Side-chain edits in a minibinder against dihydrofolate reductase

The target was a bacterial dihydrofolate reductase, the enzyme that reduces dihydrofolate to tetrahydrofolate. The site combined a hydrophobic patch, formed where a strand meets a helix, with neighbouring loops rich in polar and acidic residues.

Target sequence: MKISLIVAMSANRVIGQDNKMPWHLSADLKRFRAITMDAPILMGRKTFESIGKPLDGRTNLILSKNENYQPEGCFVFDSLEMALSAVENMGEELFIIGGATLYEMSLPFAKRLYLTDIQAKFDGDTFFPEFNFDDWNEIACEQINNDEKVDFSYRFLTLEKK

Starting binder, 83 residues: SELEEKIRRLGRMIRRDERRIRRNEKELAEVTAEIAAAEDPESPAVRRLRRLQRRLKKEGVLLRKKLRKLRKRRRRAVRELAQ

Folding the sequences together gives this model.
């Protein structure tokens, strides 16, 4: 099972403000759905609560040490190791979808990074961990400069660990 | 006691997971029947049903693994209380 991170971040590596993304980008939501559909997705409790409900068509996994935290439609594990063990036969790819702590824990094991590069700065309280681009091969890039729905350019990157 | 509360919590979690398994089995049977009754097995609707069927099967396996671990944890707590 390949571990992949999927994330949208600003030029200053912001991924959140007050448990929400500081932008609304429908193209990113569509890309996220297309990439993760039919796959297991793993998230922290705060990320799940920000989403509000299980994402359809995907097996929703949550990390929480609270034994009583058992939202309907989800599978809760108390460690990354336990979650990985439980889903090892559920397909080719597991997607880590946030938040910052889970990205940081998972990044050393990741083989692929699906990155939406929002080419603007945003105020935020939550950041993607620093990482060295030299450790990764860029295998896909799609630059978008003329999306009428937003005030910024962005690009979709797929990075693969060297 | 804290141990008695843990045993009760695990019991509630076990019963909840047993209900989830029954719902999963029912939904899987319904989807399987719907696929079998379809006039065009290559339609986009049938492809969506097959994706749902595969997910329900995988989630059923996950639910049973979780239930087995919950039952093991409860048995351990019960033995510990008896000491």
């Amino acid at each position: 099972m390949k571990i992949s991170l999927i994330v949208a971040m600003s030029a200053n590596r912001v991924i959140g403000q007050d448990n929400k993304m500081p932008w609304h980008l429908s193209a990113d939501l569509k890309r996220f759905r297309a990439i993760t559909m039919d796959a297991p997705i793993l998230m922290g409790r705060k990320t799940f609560e920000s989403i509000g409900k299980p994402l359809d068509g995907r097996t929703n996994l949550i990390l929480s040490k609270n034994e009583n935290y058992q939202p309907e439609g989800c599978f809760v594990f108390d460690s990354l190791e336990m979650a990985l063990s439980a889903v090892e036969n559920m397909g080719e790819e597991l997607f880590i979808i946030g938040g910052a702590t889970l990205y940081e824990m998972s990044l050393p094991f990741a083989k692929r990074l699906y990155l939406t590069d929002i080419q603007a700065k945003f105020d935020g309280d939550t950041f993607f961990p620093e990482f060295n681009f030299d450790d990764w091969n860029e295998i896909a890039c799609e630059q978008i400069n003329n999306d009428e729905k937003v005030d910024f350019s962005y690009r979709f990157l797929t990075l693969e660990k060297k | 006691s804290e141990l008695e509360e843990k045993i009760r919590r695990l019991g509630r979690m076990i019963r909840r997971d047993e209900r989830r398994i029954r719902r999963n089995e029912k939904e899987l049977a319904e989807v399987t029947a719907e696929i079998a009754a379809a006039e065009d097995p290559e339609s986009p609707a049938v492809r969506r049903l097959r994706r749902l069927q595969r997910r329900l099967k995988k989630e059923g396996v996950l639910l049973r693994k979780k239930l087995r671990k919950l039952r093991k944890r409860r048995r351990r707590a019960v033995r510990e209380l008896a000491q």

Every structure was a computed model, and computation rather than experiment decided whether an edit strengthened binding, weakened it or left it alone.

At the start, the binder's second helix laid Leu62 and Leu63 against target Phe75, while arginines on its first helix reached the target loop carrying Glu67, Gln70 and Glu72. Each variant was compared with its parent, the best design up to that point, and an edit was carried forward only if it improved on that parent.

Changing binder glutamate 59 to tyrosine had a strongly negative predicted effect. In the parent, this second-helix glutamate hydrogen-bonded to target Thr59 and lay against target Phe75. The variant could not be placed reliably on the target, perhaps because a bulky ring fitted poorly where a carboxylate had met the threonine.

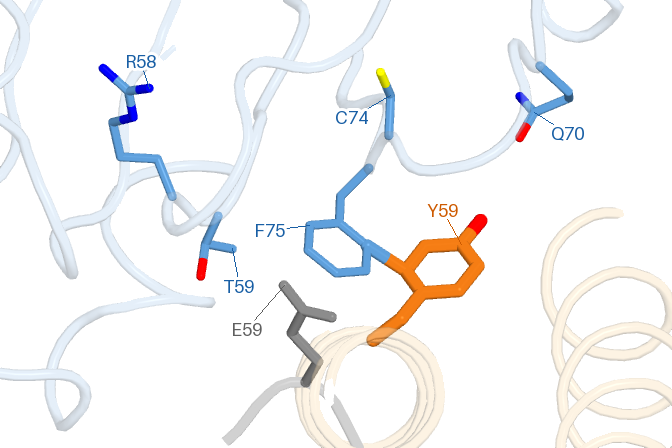
Binder glutamate 59 to tyrosine near target Thr59 and Phe75, with the old side chain gray, the new one orange and target residues blue. Dashes in these pictures mark polar contacts in a single prediction; the discussion ignores those that don't recur across predictions.

With binder arginine 55 changed to glutamate, computed binding went down. The arginine, a turn earlier on the second helix, had rested on target Gly57 and Arg58, and the variant gave no trustworthy model of the complex. Reversing the charge near target Asp38 may have introduced repulsion.

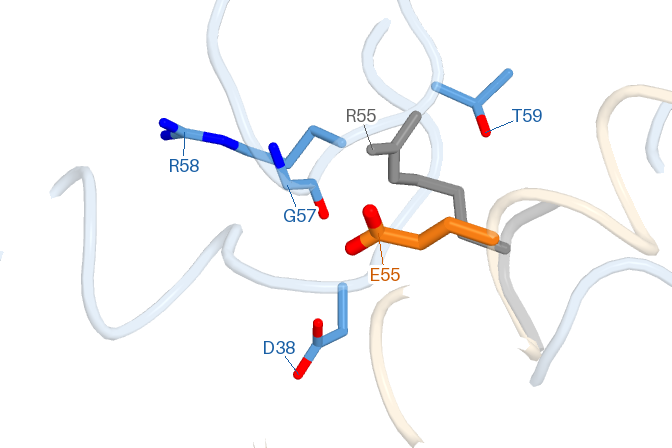
Binder arginine 55 to glutamate, superimposed on the parent's pose, with target Asp38, Gly57 and Arg58.

Predicted affinity was lower after the edit of binder arginine 16 to leucine. From the first helix, the arginine had hydrogen-bonded to the backbone of target Gln70 and formed a salt bridge with target Glu72. A leucine side chain can do neither and probably suited this polar loop poorly, though the variant's binding geometry was uncertain.

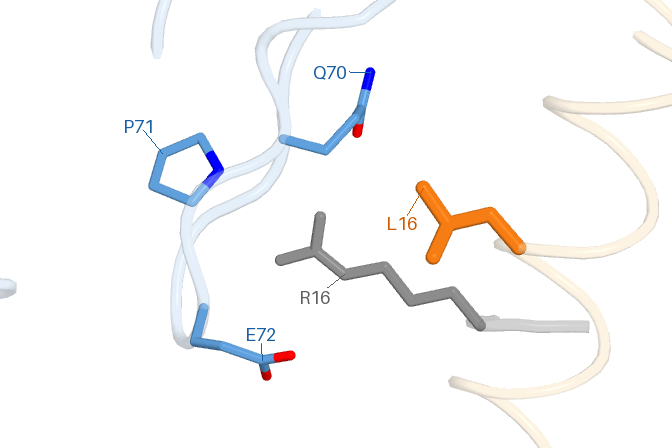
Binder arginine 16 to leucine beside target Gln70, Pro71 and Glu72.

Changing binder lysine 66 to glutamine made computed binding go up. This second-helix residue only grazed target Gln70 and Val76 in either form, with the glutamine also brushing Phe75. The clearer gains lay on the first helix, where binder Arg9 now hydrogen-bonded to target Asn68 and binder Met13 met target Gln70. A shorter, neutral side chain may have let the binder settle against the loop. This variant became the parent.

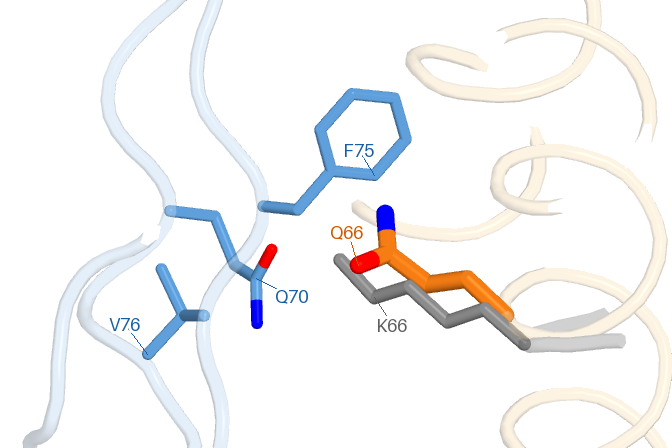
Binder lysine 66 to glutamine with target Gln70, Phe75 and Val76.

The edit of binder arginine 23 to leucine left predicted affinity about the same. A salt bridge from the first helix to target Glu72 disappeared, and the leucine found no lasting partner. Exposed salt bridges often contribute little because water competes for both charges, which may have applied here. Arg23 stayed.

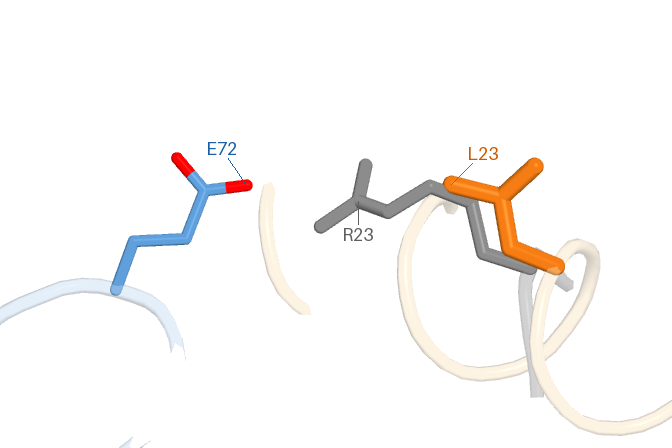
Binder arginine 23 to leucine with target Glu72.

When binder leucine 62 was changed to alanine, computed binding went down sharply. The leucine had nestled among target Phe75, Ala86 and Met90, and without it no convincing bound arrangement emerged. Alanine's single methyl group was probably too small to cover this hydrophobic patch.

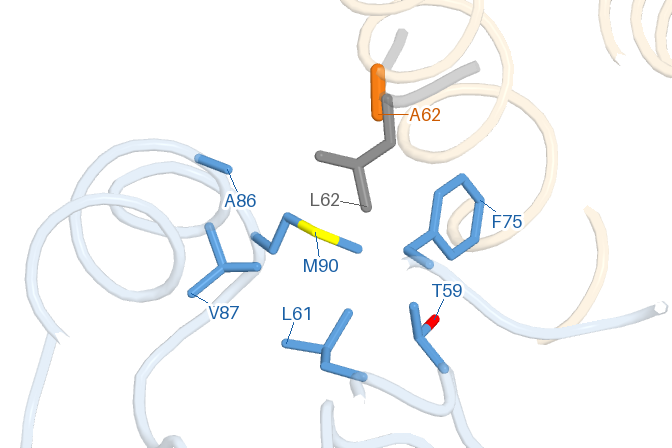
Binder leucine 62 to alanine, superimposed on the parent's pose, with target Phe75, Ala86 and Met90.

For binder methionine 13 to tryptophan, the predicted effect was positive. Methionine had touched only target Gln70, whereas tryptophan covered Asn68 as well, plausibly because its broad ring offered a good surface for flat amide groups. Binder Gln66 gained a hydrogen bond to target Gln70, and binder Arg16 settled against target Glu72. In exchange, binder Arg20 lost its bond to the backbone of target Cys74, and binder Glu59 left target Phe75. Trp13 was carried forward.

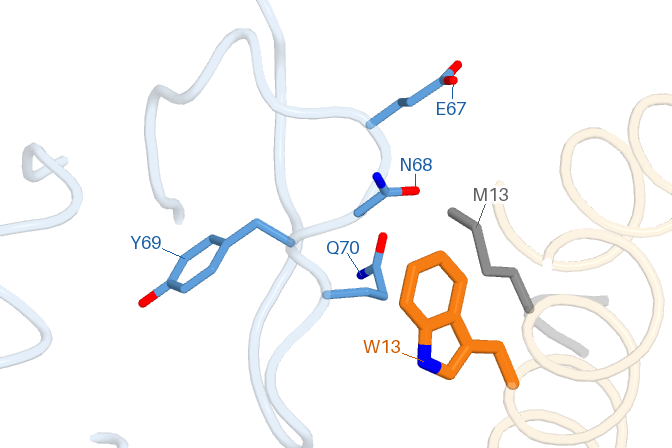
Binder methionine 13 to tryptophan beside target Asn68 and Gln70.

Changing binder tryptophan 13 to lysine gave a variant far inferior by the score. Lysine hydrogen-bonded to the backbone of target Glu67 but gave up the ring's contacts with Asn68 and Gln70. The binder's Arg20 and Glu59 regained their earlier contacts, while its Arg16 and Arg55 lost bonds to the target backbone. Covering this loop seemed to matter more than bonding to one point on it.

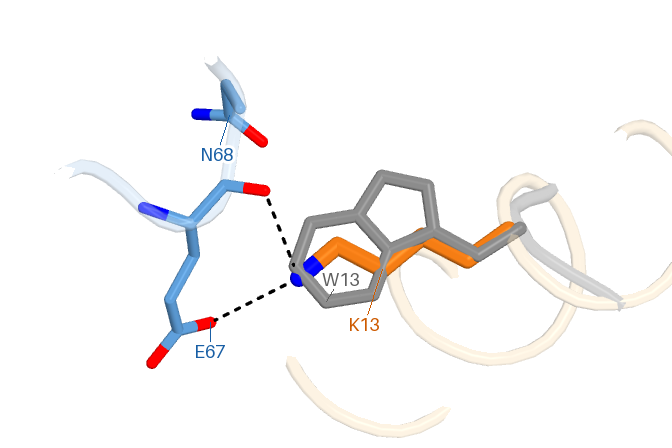
Binder tryptophan 13 to lysine, with the parent superimposed on the variant's pose, near target Glu67 and Asn68.

Predicted affinity was much lower with binder leucine 62 changed to aspartate. No dependable pose replaced the one in which leucine had met target Phe75, Ala86 and Met90. Aspartate is branched like leucine, but burying its charge among nonpolar groups is costly. Together with the alanine variant, this suggested a need for both bulk and hydrophobicity.

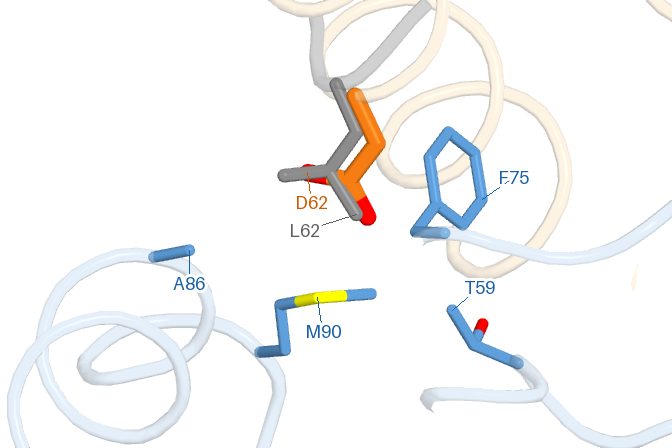
Binder leucine 62 to aspartate, superimposed on the parent's pose, with target Phe75, Ala86 and Met90.

The edit of binder arginine 16 to asparagine had a roughly neutral predicted effect and was not kept. Asparagine stayed against target Glu72 but lost the arginine's contact with target Gln70, including the backbone hydrogen bond. A small polar residue was apparently enough here, although the earlier leucine had been tested in a different parent and was not strictly comparable.

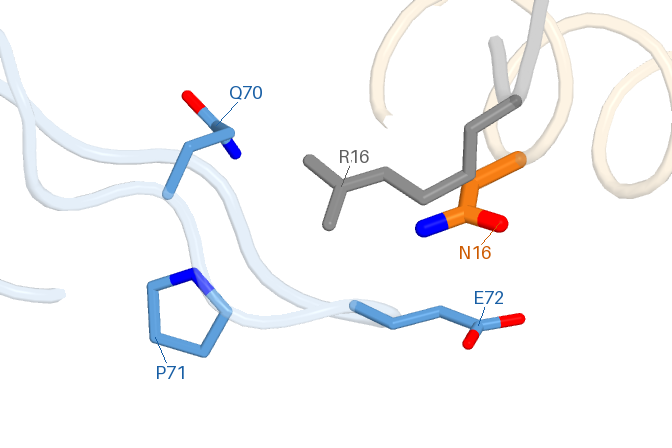
Binder arginine 16 to asparagine beside target Gln70, Pro71 and Glu72.

Changing binder leucine 70 to histidine produced a variant superior by the score. The leucine, on the second helix, had made no consistent contact, whereas histidine lay against target Gln70. Binder Gln66 also came to rest on target Phe75. A polar ring was plausibly a better neighbour for the target's glutamine than a hydrocarbon, and His70 joined the parent.

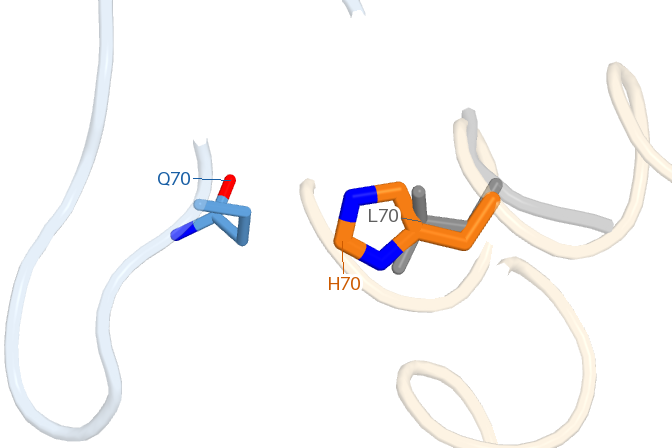
Binder leucine 70 to histidine with target Gln70.

Computed binding hardly moved when binder lysine 6 was changed to arginine. Near the start of the first helix, the lysine had only skimmed target Glu67, and the arginine formed a salt bridge with it. As at binder position 23, an outlying charge pair seemed to count for little, and Lys6 remained.

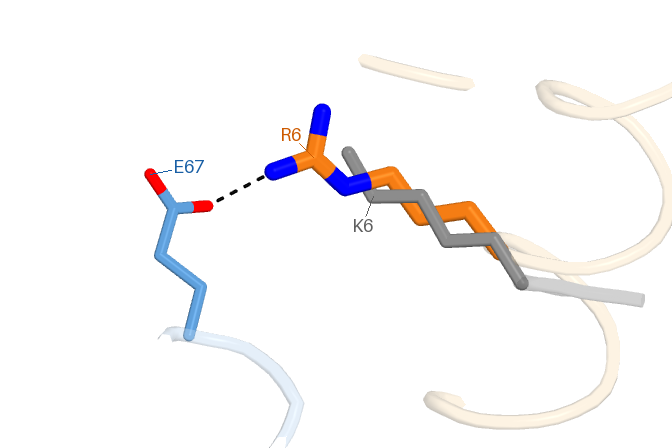
Binder lysine 6 to arginine with target Glu67.

With binder glutamate 59 changed to aspartate, predicted affinity was essentially unchanged. The shorter acid no longer fitted snugly against target Thr59 but preserved the hydrogen bond to it, suggesting that the bond was the more valuable part of the contact. The parent kept glutamate.

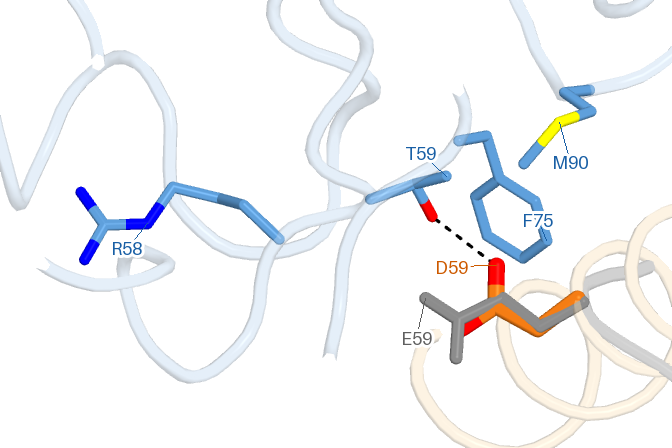
Binder glutamate 59 to aspartate near target Arg58, Thr59 and Phe75.

The predicted effect of changing binder arginine 16 to lysine was negative. Lysine kept the positive charge and the contact with target Glu72 but lost the hydrogen bond to the backbone of target Gln70. Asparagine had lost that bond without penalty, so the contacts did not fully explain this result.

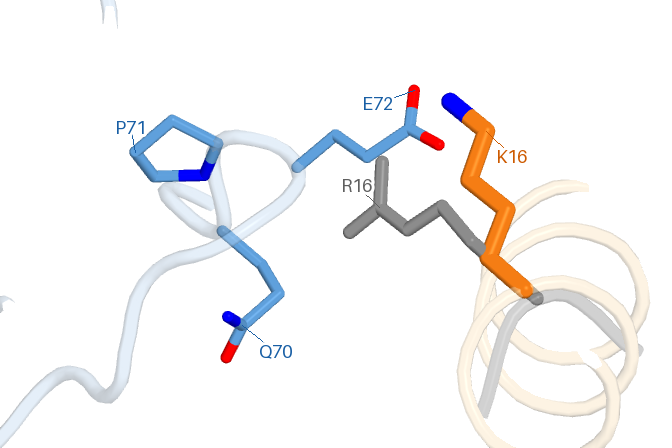
Binder arginine 16 to lysine beside target Gln70, Pro71 and Glu72.

After the edit of binder glutamine 66 to leucine, computed binding went down steeply. Leucine still touched target Phe75 but could not hydrogen-bond to target Gln70. Binder His70 also lost hold of that residue, and binder Arg73 lost its bond to the backbone of target Glu67. New bonds from binder Arg20 and Lys58 to the target backbone did not compensate. The neutral amide may have secured this end of the helix to the loop better than either leucine or lysine could.

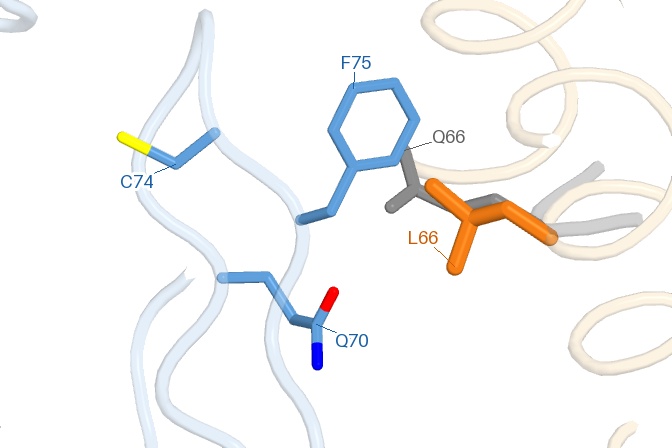
Binder glutamine 66 to leucine with target Gln70, Cys74 and Phe75.

The variant changing binder glutamate 59 to methionine was inferior by the score. Methionine lay against target Thr59 and Phe75 but made no hydrogen bond. Nearby, binder Arg55 gained a salt bridge to target Asp38 while drawing away from Arg58, and binder Arg51 sat less closely against that aspartate. Extra nonpolar contact apparently could not replace the bond to the threonine.

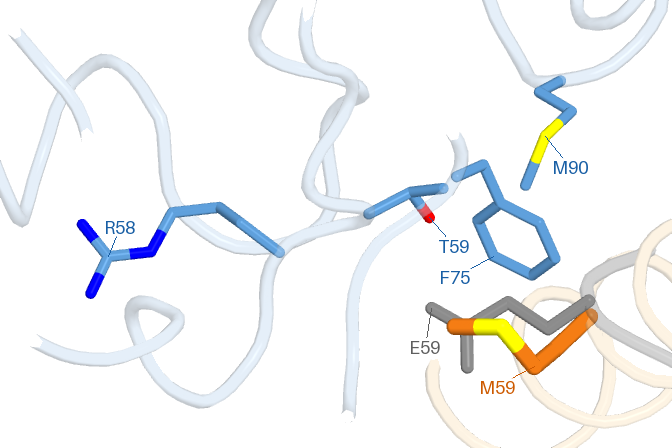
Binder glutamate 59 to methionine near target Thr59, Phe75 and Met90.

Predicted affinity was higher when binder lysine 58 was changed to valine. Both side chains reached from the second helix to target Asn89 and Met90, so the differences lay elsewhere. Binder Arg54 and Arg55 closed in on target Met90, and binder Arg73 traded a salt bridge with target Glu67 for a hydrogen bond to target Asn68. Binder Arg55 lost its bond to the backbone of target Gly57, and binder Gln66 left target Phe75. A compact nonpolar residue may have helped its neighbours gather around the methionine. Val58 was carried forward.

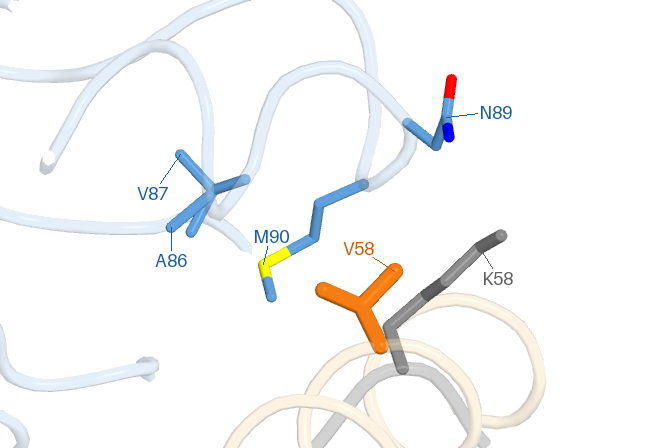
Binder lysine 58 to valine with target Ala86, Asn89 and Met90.

Changing binder glutamate 59 to leucine had a negative predicted effect. Leucine touched target Phe75 and Met90 in place of Thr59, and the salt bridge to target Asp38 passed from binder Arg51 to Arg55. As with methionine, the likely cost was the missing hydrogen bond to the threonine.

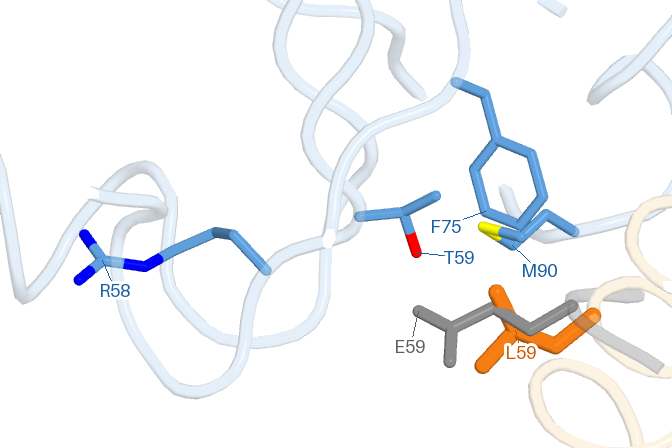
Binder glutamate 59 to leucine near target Thr59, Phe75 and Met90.

The best design overall combined four edits: lysine 66 to glutamine, methionine 13 to tryptophan, leucine 70 to histidine and lysine 58 to valine. Its predicted affinity was far higher than that of the start, and its interface was modelled with confidence.

Final binder sequence: SELEEKIRRLGRWIRRDERRIRRNEKELAEVTAEIAAAEDPESPAVRRLRRLQRRLKVEGVLLRKQLRKHRKRRRRAVRELAQ

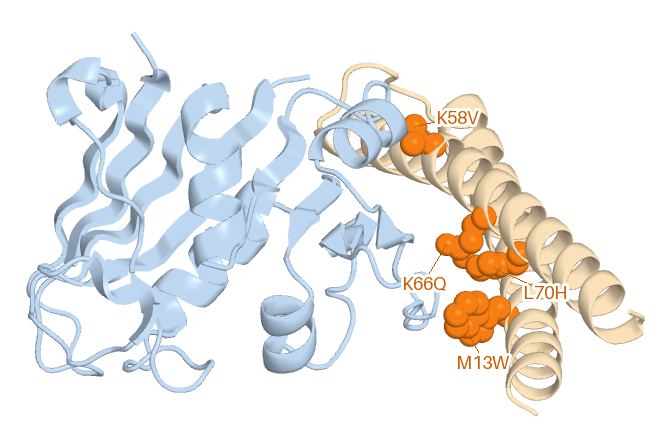
The whole final complex, with the target pale blue, the binder pale orange and side chains that differ from the start as orange spheres.

Against this target, the predictions favored a hydrophobic centre with well-matched polar groups beside it. Binder position 62 needed a sizeable nonpolar side chain, here leucine, on the patch around target Phe75 and Ala86, and position 58 did better with compact valine beside target Met90. Binder position 59 called for an acid, glutamate or aspartate, able to hydrogen-bond to target Thr59. Along the target's Asn68 and Gln70 loop, the preferred binder residues were a broad aromatic at 13, a neutral amide at 66 and histidine at 70, with arginine or asparagine at 16.

The predictions disfavored alanine or aspartate at binder position 62, nonpolar or aromatic residues at 59, lysine at 13, leucine or lysine at 16 and 66, and an acid at 55. Outlying salt bridges from binder positions 6 and 23 made little difference to computed binding.